Student: The target is D-ribose pyranase: MKLGRILNKKLNTAIAGMGHGDVLMICDAGFPIPTDEQRIDLALEKDCPTIEQLMDLILSDFCYERVIVASEMKDYNRPLYDFVERTCARCPVEGVPYAQFMAEMPKKAKYIVRSGAFNPYGNIAFVSAIDAPRWWNKEGLVVPDVYKGRA

The starting binder is a nanobody: QVQLQESGGGLVQAGGSLRLSCAVSGSISSIDTLGWYRQAPGKQREFVASILSDGITHYRDSVKGRFTISRDNAKNTVYLQMNSLKPEDTAVYYCNAYKLIGEFYKRVEEYWGQGTQVTVSS

Predicted complex (target, then binder):
């Protein structure tokens, strides 16, 4: 039996396949996911699972370097925005206009994890990182300036 | 159907200025986000600037302080004022519009212009 927290087969497969720069989204229950291939549908019922539950679970096994939300979230869903900012301490939360996010991010995302959340502006994109501490942790390596503070 | 037509591109020396215009067919007030993107040869198209219907603007970091996006709703026109131009600003510049549609605005229509060439010589 797998010992990690994530038990869902499709979600484990998706995370295992994420390369540097690949995009993973978590979305609300109503988000229009473009293709079935991107879809990781975990919605059971209203607010089950929540976006907060999925973030806590996925980020326990996923290394990211950027987090992107709709700019409107900060103003119109402050509780979720504060949760994202607090949880994603690795980098600042980036905002883009909601119309731009909806037009562009689904096309970039490799996988889109659907929650049951009835949560406005409840869509977050993560850009996959390398595990920099382990990446540079070999004898003879010299950490470039761009990675100092991560390694 | 929304149609976008760019104008104002051309050749300019480094440090110079250009003003791009984009004429929008129909009512510009029905558009949620108007913007400018650019594409240099052999590169992916990249975001430059956007302006929301309420006047809030967003900029790519490399153009902040040099470029200004604005809109004139009476003329159905969006502008990109480009100052302190650099050779790396050389690209085809595209006007873009995003319109939220459908019940609860979960879908988006996207519209693009044909592009206008901007060339900055050193």
């Amino acid at each position: 039996m797998k010992l990690g927290r994530i038990l869902n087969k499709k979600l484990n497969t998706a995370i295992a396949g994420m390369g540097h720069g690949d995009v993973l989204m978590i979305c609300d229950a109503g988000f229009p996911i473009p293709t079935d291939e991107q879809r990781i549908d975990l919605a059971l019922e209203k607010d089950c699972p929540t976006i907060e539950q999925l973030m806590d679970l996925i980020l326990s096994d996923f290394c990211y370097e950027r987090v992107i939300v709709a700019s409107e979230m900060k103003d119109y869903n402050r509780p979720l925005y504060d949760f994202v900012e607090r949880t994603c301490a690795r980098c600042p939360v980036e905002g883009v206009p909601y119309a731009q996010f909806m037009a562009e991010m689904p096309k970039k995302a490799k996988y889109i994890v659907r929650s049951g959340a009835f949560n406005p502006y409840g869509n977050i994109a993560f850009v996959s990182a390398i595990d920099a501490p382990r990446w540079w942790n070999k004898e003879g390596l010299v950490v470039p300036d761009v990675y100092k503070g991560r390694a | 159907q929304v149609q976008l037509q760019e104008s104002g591109g051309g050749l300019v020396q480094a440090g110079g200025s250009l003003r791009l215009s984009c004429a929008v067919s129909g009512s510009i007030s029905s558009i949620d986000t108007l913007g400018w993107y650019r594409q240099a040869p052999g590169k992916q198209r990249e975001f430059v600037a956007s302006i929301l219907s309420d006047g809030i603007t967003h900029y790519r970091d490399s153009v902040k302080g040099r470029f200004t996006i604005s809109r004139d709703n009476a003329k159905n026109t969006v502008y990109l004022q480009m100052n302190s131009l650099k050779p790396e600003d050389t690209a085809v510049y595209y006007c873009n519009a995003y319109k939220l549609i459908g019940e609860f605005y979960k879908r988006v229509e996207e519209y693009w212009g044909q592009g206008t060439q901007v060339t900055v010589s050193s």

How does it sit?

Tutor: Every structure and binding outcome here is computed rather than measured. Numbering runs sequentially along each chain, without an antibody scheme.

In the binder's CDR3, Y98, L100 and V108 lie against the target's helical stretch from Y98 to E104, while K106 and E110 form salt bridges with target D28 and K107. CDR2 meets target S71 and P97, and framework residues Y37 and F47 meet target E104 and Q100. Each mutant is built on, and compared with, the best design so far, called the template.

Student: Take Y to W at position 105 and E to N at 110, both in CDR3. Y105 has a backbone hydrogen bond to target Y98, and E110 pairs with target K107. True or false: this would favor binding.

Tutor: False; it is predicted to disfavor binding strongly. No reliable placement on the target emerges. Losing the salt bridge may contribute, but so may the bulkier tryptophan.

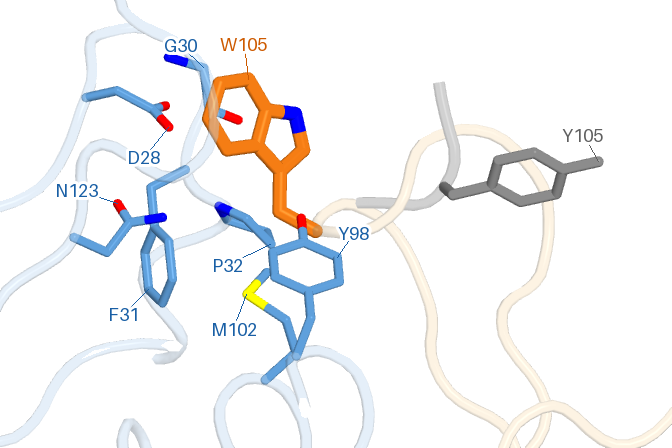
Y to W at 105 is overlaid on the template's pose near target Y98 and P32, with the old side chain gray, the new orange and target residues blue. The close-ups each come from a single predicted structure, whose polar contacts are dashed; the discussion ignores those that don't recur across predictions.

Student: Binder Y98 lies against target A99, Q100, A103 and E104, hydrogen-bonding to E104. Does Y to D at position 98, with Y to L at 105, improve binding?

Tutor: No, predicted binding is far worse, with no dependable pose. Aspartate plausibly sacrifices the ring's packing while bringing negative charge near target E104.

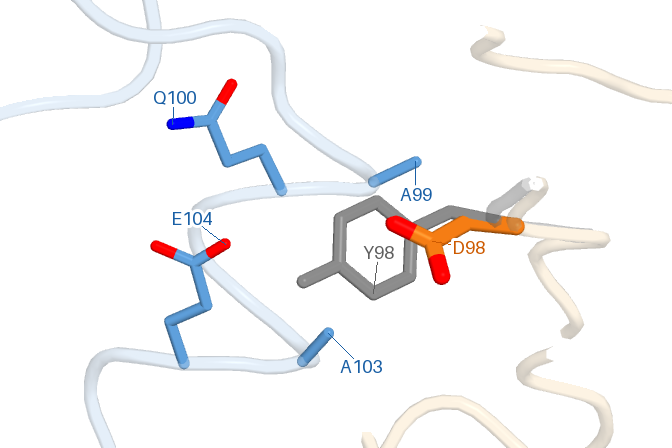
Y to D at 98 is overlaid on the template's pose beside target A103 and E104.

Student: Would Y to F at position 98 and Y to G at 105, replacing those same tyrosines, compromise the hold?

Tutor: Yes, severely, in the prediction, and the pose is uncertain. Phenylalanine lacks the hydrogen-bonding hydroxyl, and glycine may loosen the loop; either could be responsible.

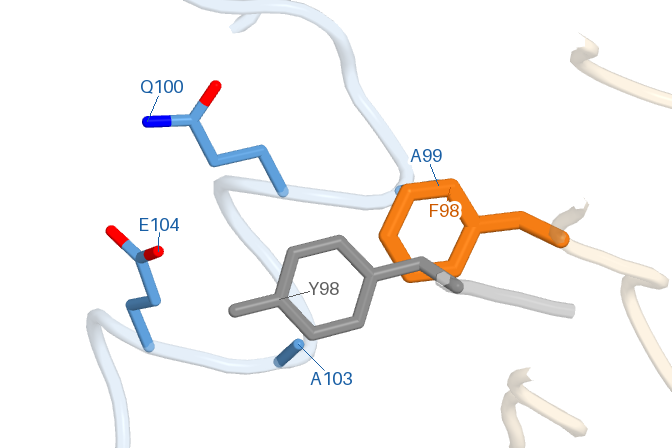
Y to F at 98 appears with target Q100 and E104.

Student: In CDR2, L52 and H58 touch target P97, and H58 hydrogen-bonds to target S71. Is L to T at position 52, with H to Y at 58, worth synthesizing for tighter binding?

Tutor: Yes, it is predicted to bind better and becomes the template. Both still touch P97, while Y58 keeps the hydrogen bond and adds packing against target S71 and V96. The larger ring probably covers this patch better, though neither edit is tested alone.

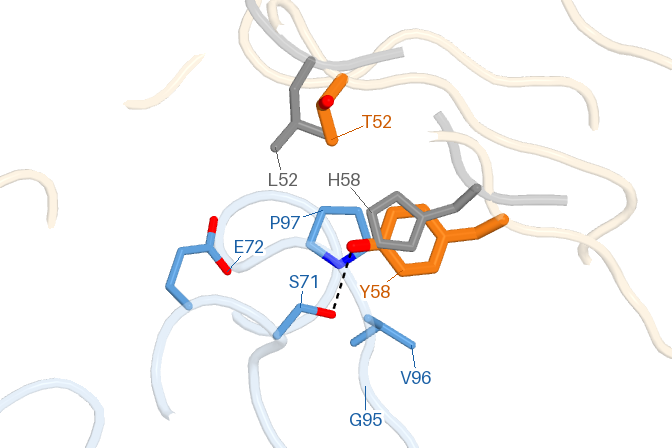
H to Y at 58 and L to T at 52 appear with target S71, V96 and P97.

Student: CDR2's S50 hydrogen-bonds to target Q100, which binder Y98 also touches. Is S to I at position 50, with Y to Q at 98, expected to enhance or reduce affinity?

Tutor: It is expected to reduce it sharply. No convincing complex forms, perhaps because the serine hydroxyl and aromatic ring disappear together.

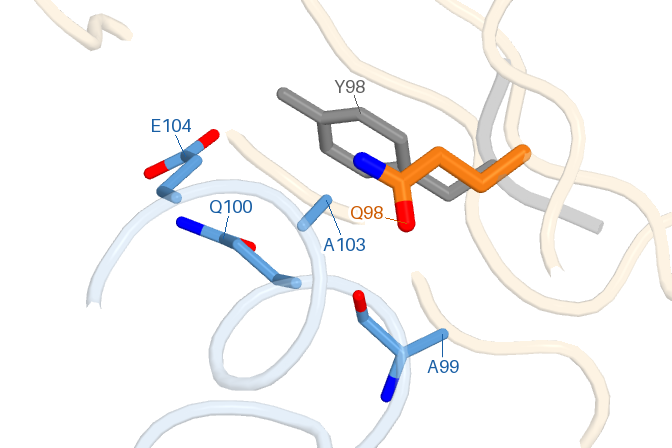
Y to Q at 98 is overlaid on the template's pose near target Q100 and E104.

Student: CDR1's D32 grazes target A99, and CDR3's V108 rests on target M102 and A103. Could D to T at position 32 and V to M at 108 tighten the hold?

Tutor: No, the modelled hold is far looser, with no trustworthy pose. Methionine may be too long for valine's spot, but there are no contacts to confirm that.

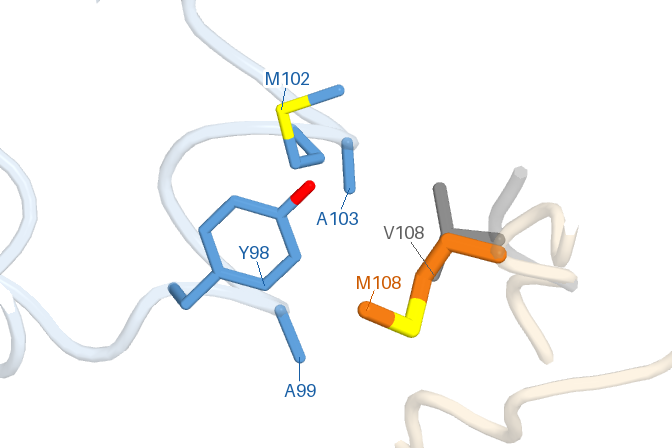
V to M at 108 is overlaid on the template's pose beside target M102 and A103.

Student: CDR2's I56 has no consistent contact, while binder Y105 has its backbone bond. True or false: I to R at position 56, with Y to N at 105, would favor binding.

Tutor: True, by prediction, and both edits enter the template. R56 gains a salt bridge with target D75, a plausible source of the gain. N105 keeps the backbone bond to target Y98, which evidently needs no ring on the binder.

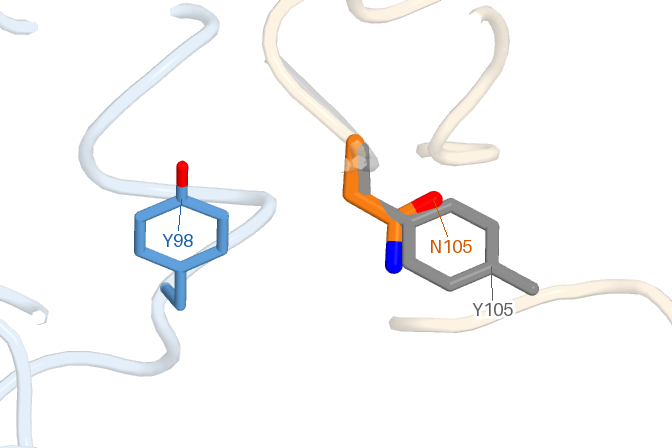
Y to N at 105 appears with target Y98.

Student: Does D to F at position 32, with N to Q at 105, improve binding? The old residues brush target A99 and bond to target Y98, respectively.

Tutor: No, computed binding is much worse. F32 settles against target E72, Y98 and A99, but Q105 loses the backbone bond and only skims target Y98. The added packing may not repay that loss.

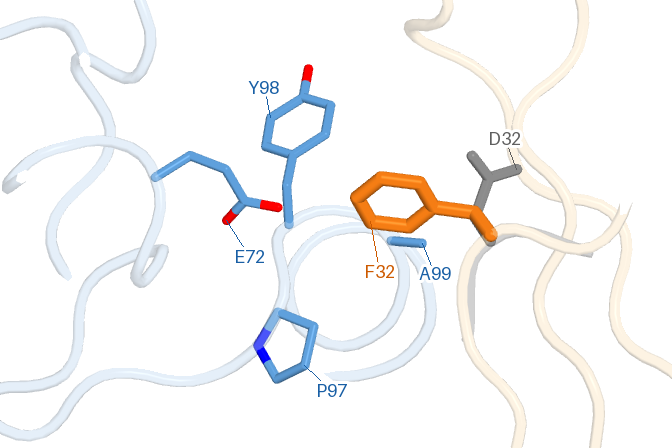
D to F at 32 appears with target E72, Y98 and A99.

Student: Would Y to P at position 98 and N to S at 105 compromise the hold? Both old residues hydrogen-bond to the target helix.

Tutor: Yes, a large loss is expected, and the binder finds no clear placement. Proline removes the aromatic side chain and may distort CDR3.

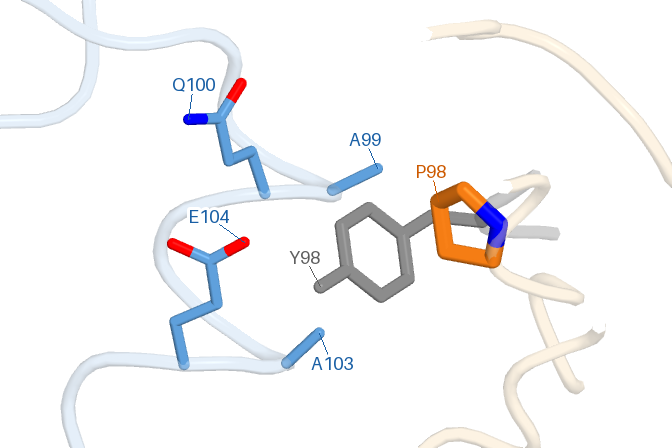
Y to P at 98 is overlaid on the template's pose near target A99 and E104.

Student: Binder L100 covers target Y98 and A99, and V108 covers target M102 and A103. Is L to F at position 100, with V to H at 108, worth synthesizing?

Tutor: No, it is predicted to bind far worse. The pose is unresolved; rings may fit poorly where aliphatic side chains meet the helix.

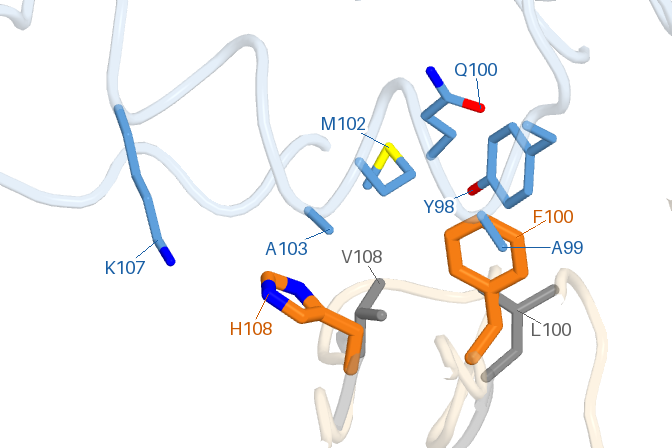
L to F at 100 and V to H at 108 are overlaid on the template's pose along target A99, M102 and A103.

Student: CDR1's T33 and CDR2's T52 both touch target P97. Should T to I at position 33, with T to F at 52, enhance or reduce affinity?

Tutor: A steep reduction is expected, without a reliable pose. Extra bulk may crowd the rigid proline.

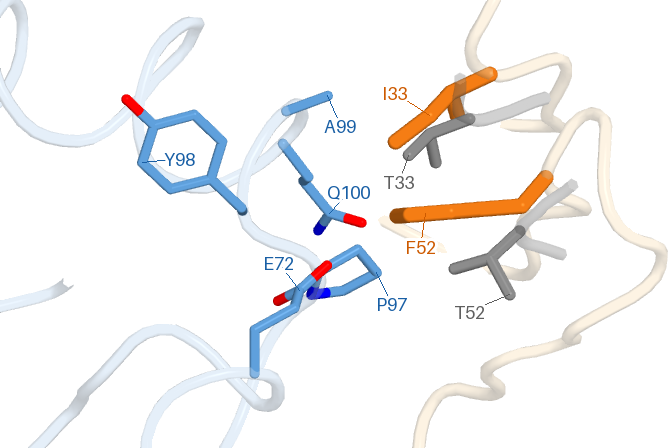
T to I at 33 and T to F at 52 appear around target P97.

Student: Could S to R at position 50 and L to Y at 100 tighten the hold? The serine bonds to target Q100, and the leucine touches target Y98 and A99.

Tutor: No, the predicted hold is much looser, and placement is uncertain. Either larger side chain might obstruct the approach to the helix.

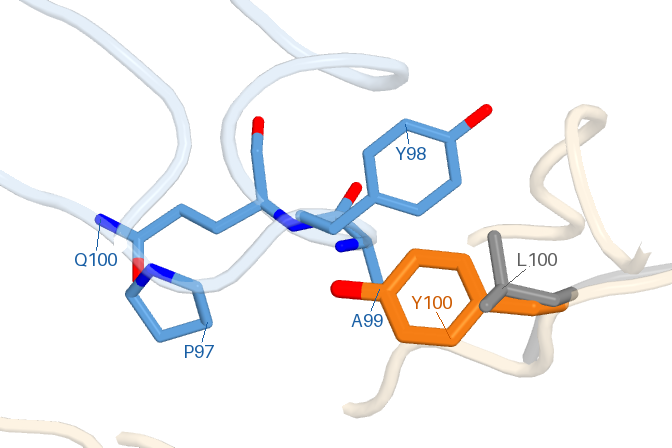
L to Y at 100 is overlaid on the template's pose near target Y98 and A99.

Student: Binder T52 touches target P97, while K106 pairs with target D28 and touches P32. True or false: T to A at position 52, with K to R at 106, would favor binding.

Tutor: True, as modelled, so this becomes the template. Both keep those contacts, and binder D54 now sits near target D75, a like charge. The contacts don't explain the gain, though arginine's broad charged group may suit D28.

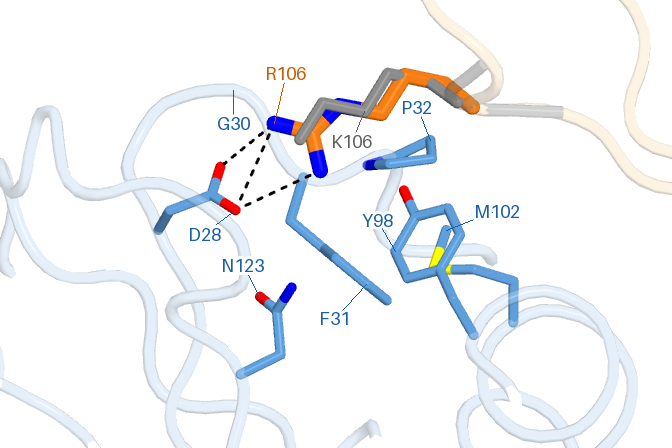
K to R at 106 appears with target D28 and P32.

Student: Does Y to I at position 98, with N to M at 105, improve binding? The old residues bond to target E104 and Y98, respectively.

Tutor: No, predicted binding is worse. M105 keeps the backbone bond, and I98 still touches target A99, Q100 and A103. Its lost contact with E104 is the likely cost.

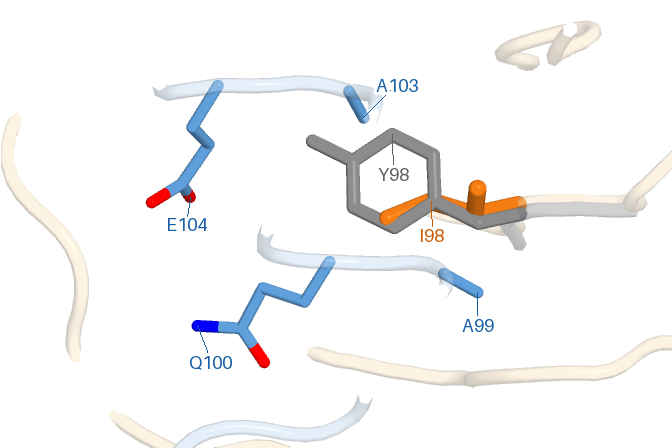
Y to I at 98 appears with target A103 and E104.

Student: Binder R56 and R106 pair with target D75 and D28. Would R to I at position 56 and R to Y at 106 compromise the hold?

Tutor: Yes, the modelled hold weakens greatly. I56 touches target S71, and Y106 hydrogen-bonds to target D28 while lying along G30, F31 and P32. Binder D54's like-charge contact disappears, but these changes apparently cannot replace the salt bridges.

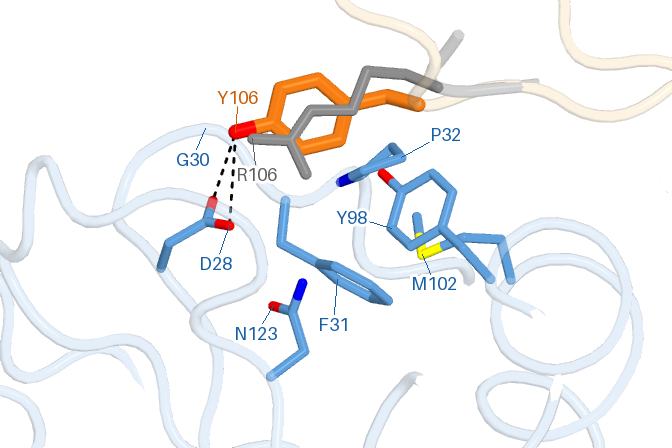
R to Y at 106 appears with target D28, F31 and P32.

Student: Binder Y58 spans target S71 and G95 to P97, and R106 pairs with target D28. Is Y to H at position 58, with R to H at 106, worth synthesizing?

Tutor: No, expected binding is far worse. H58 and H106 hydrogen-bond to the target backbone at G95 and G30, and binder R56 gains contacts with target S71 and E72. Losing the D28 salt bridge and tyrosine's wider coverage probably outweighs this.

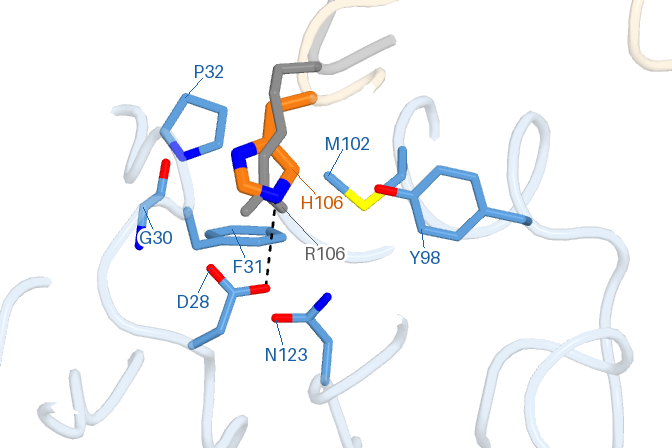
R to H at 106 appears with target D28, G30 and P32.

Student: Binder S50 and Y98 bond to target Q100 and E104. Is S to H at position 50, with Y to W at 98, expected to enhance or reduce affinity?

Tutor: It is expected to reduce it greatly. H50 bonds to and rests against Q100, while W98 keeps the helix packing but loses the E104 hydrogen bond. That loss, or the added bulk, may be the cause.

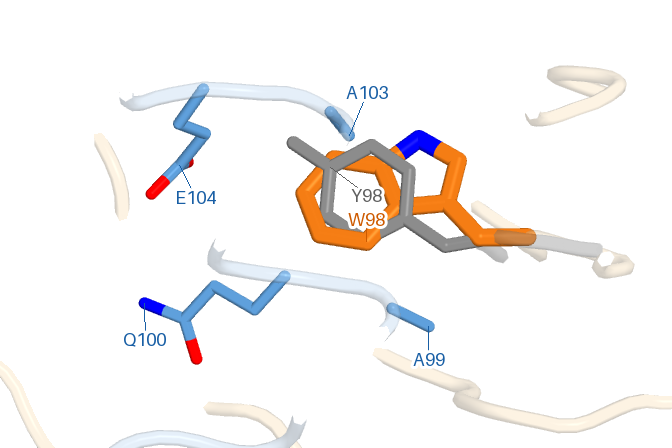
Y to W at 98 appears with target Q100 and E104.

Student: Which design is best overall?

Tutor: The template carrying A52, R56, Y58, N105 and R106, which has a confidently modelled interface and is predicted to bind far better than the start: QVQLQESGGGLVQAGGSLRLSCAVSGSISSIDTLGWYRQAPGKQREFVASIASDGRTYYRDSVKGRFTISRDNAKNTVYLQMNSLKPEDTAVYYCNAYKLIGEFNRRVEEYWGQGTQVTVSS

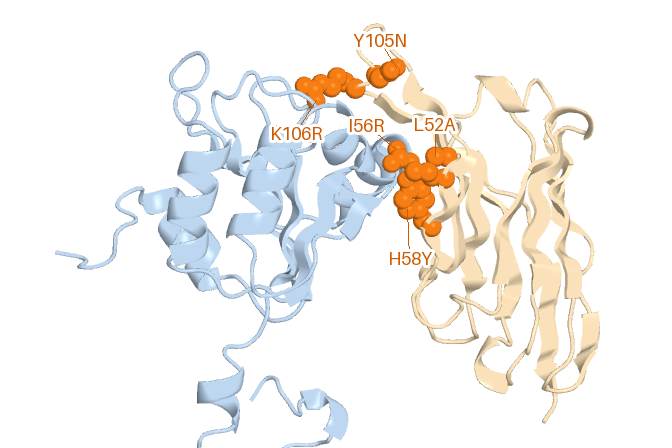
The final complex shows the target pale blue and the binder pale orange, with side chains that differ from the start as orange spheres.

Student: What does this target want from a binder?

Tutor: The predictions favor a close fit on its helix: tyrosine at binder position 98 to pack and bond to target E104, aliphatic residues at 100 and 108, and serine at 50 facing target Q100. Binder Y37, F47 and E110 support that patch. Around it, they favor arginines at 56 and 106 opposite target D75 and D28, tyrosine at 58 across target S71 and G95 to P97, small residues at 33 and 52, and a residue at 105, such as asparagine, that preserves the backbone bond.

Because the edits come in pairs, each preference is an inference. Still, the predictions argue against replacing binder Y98, adding bulk against the helix, or trading salt bridges for neutral contacts.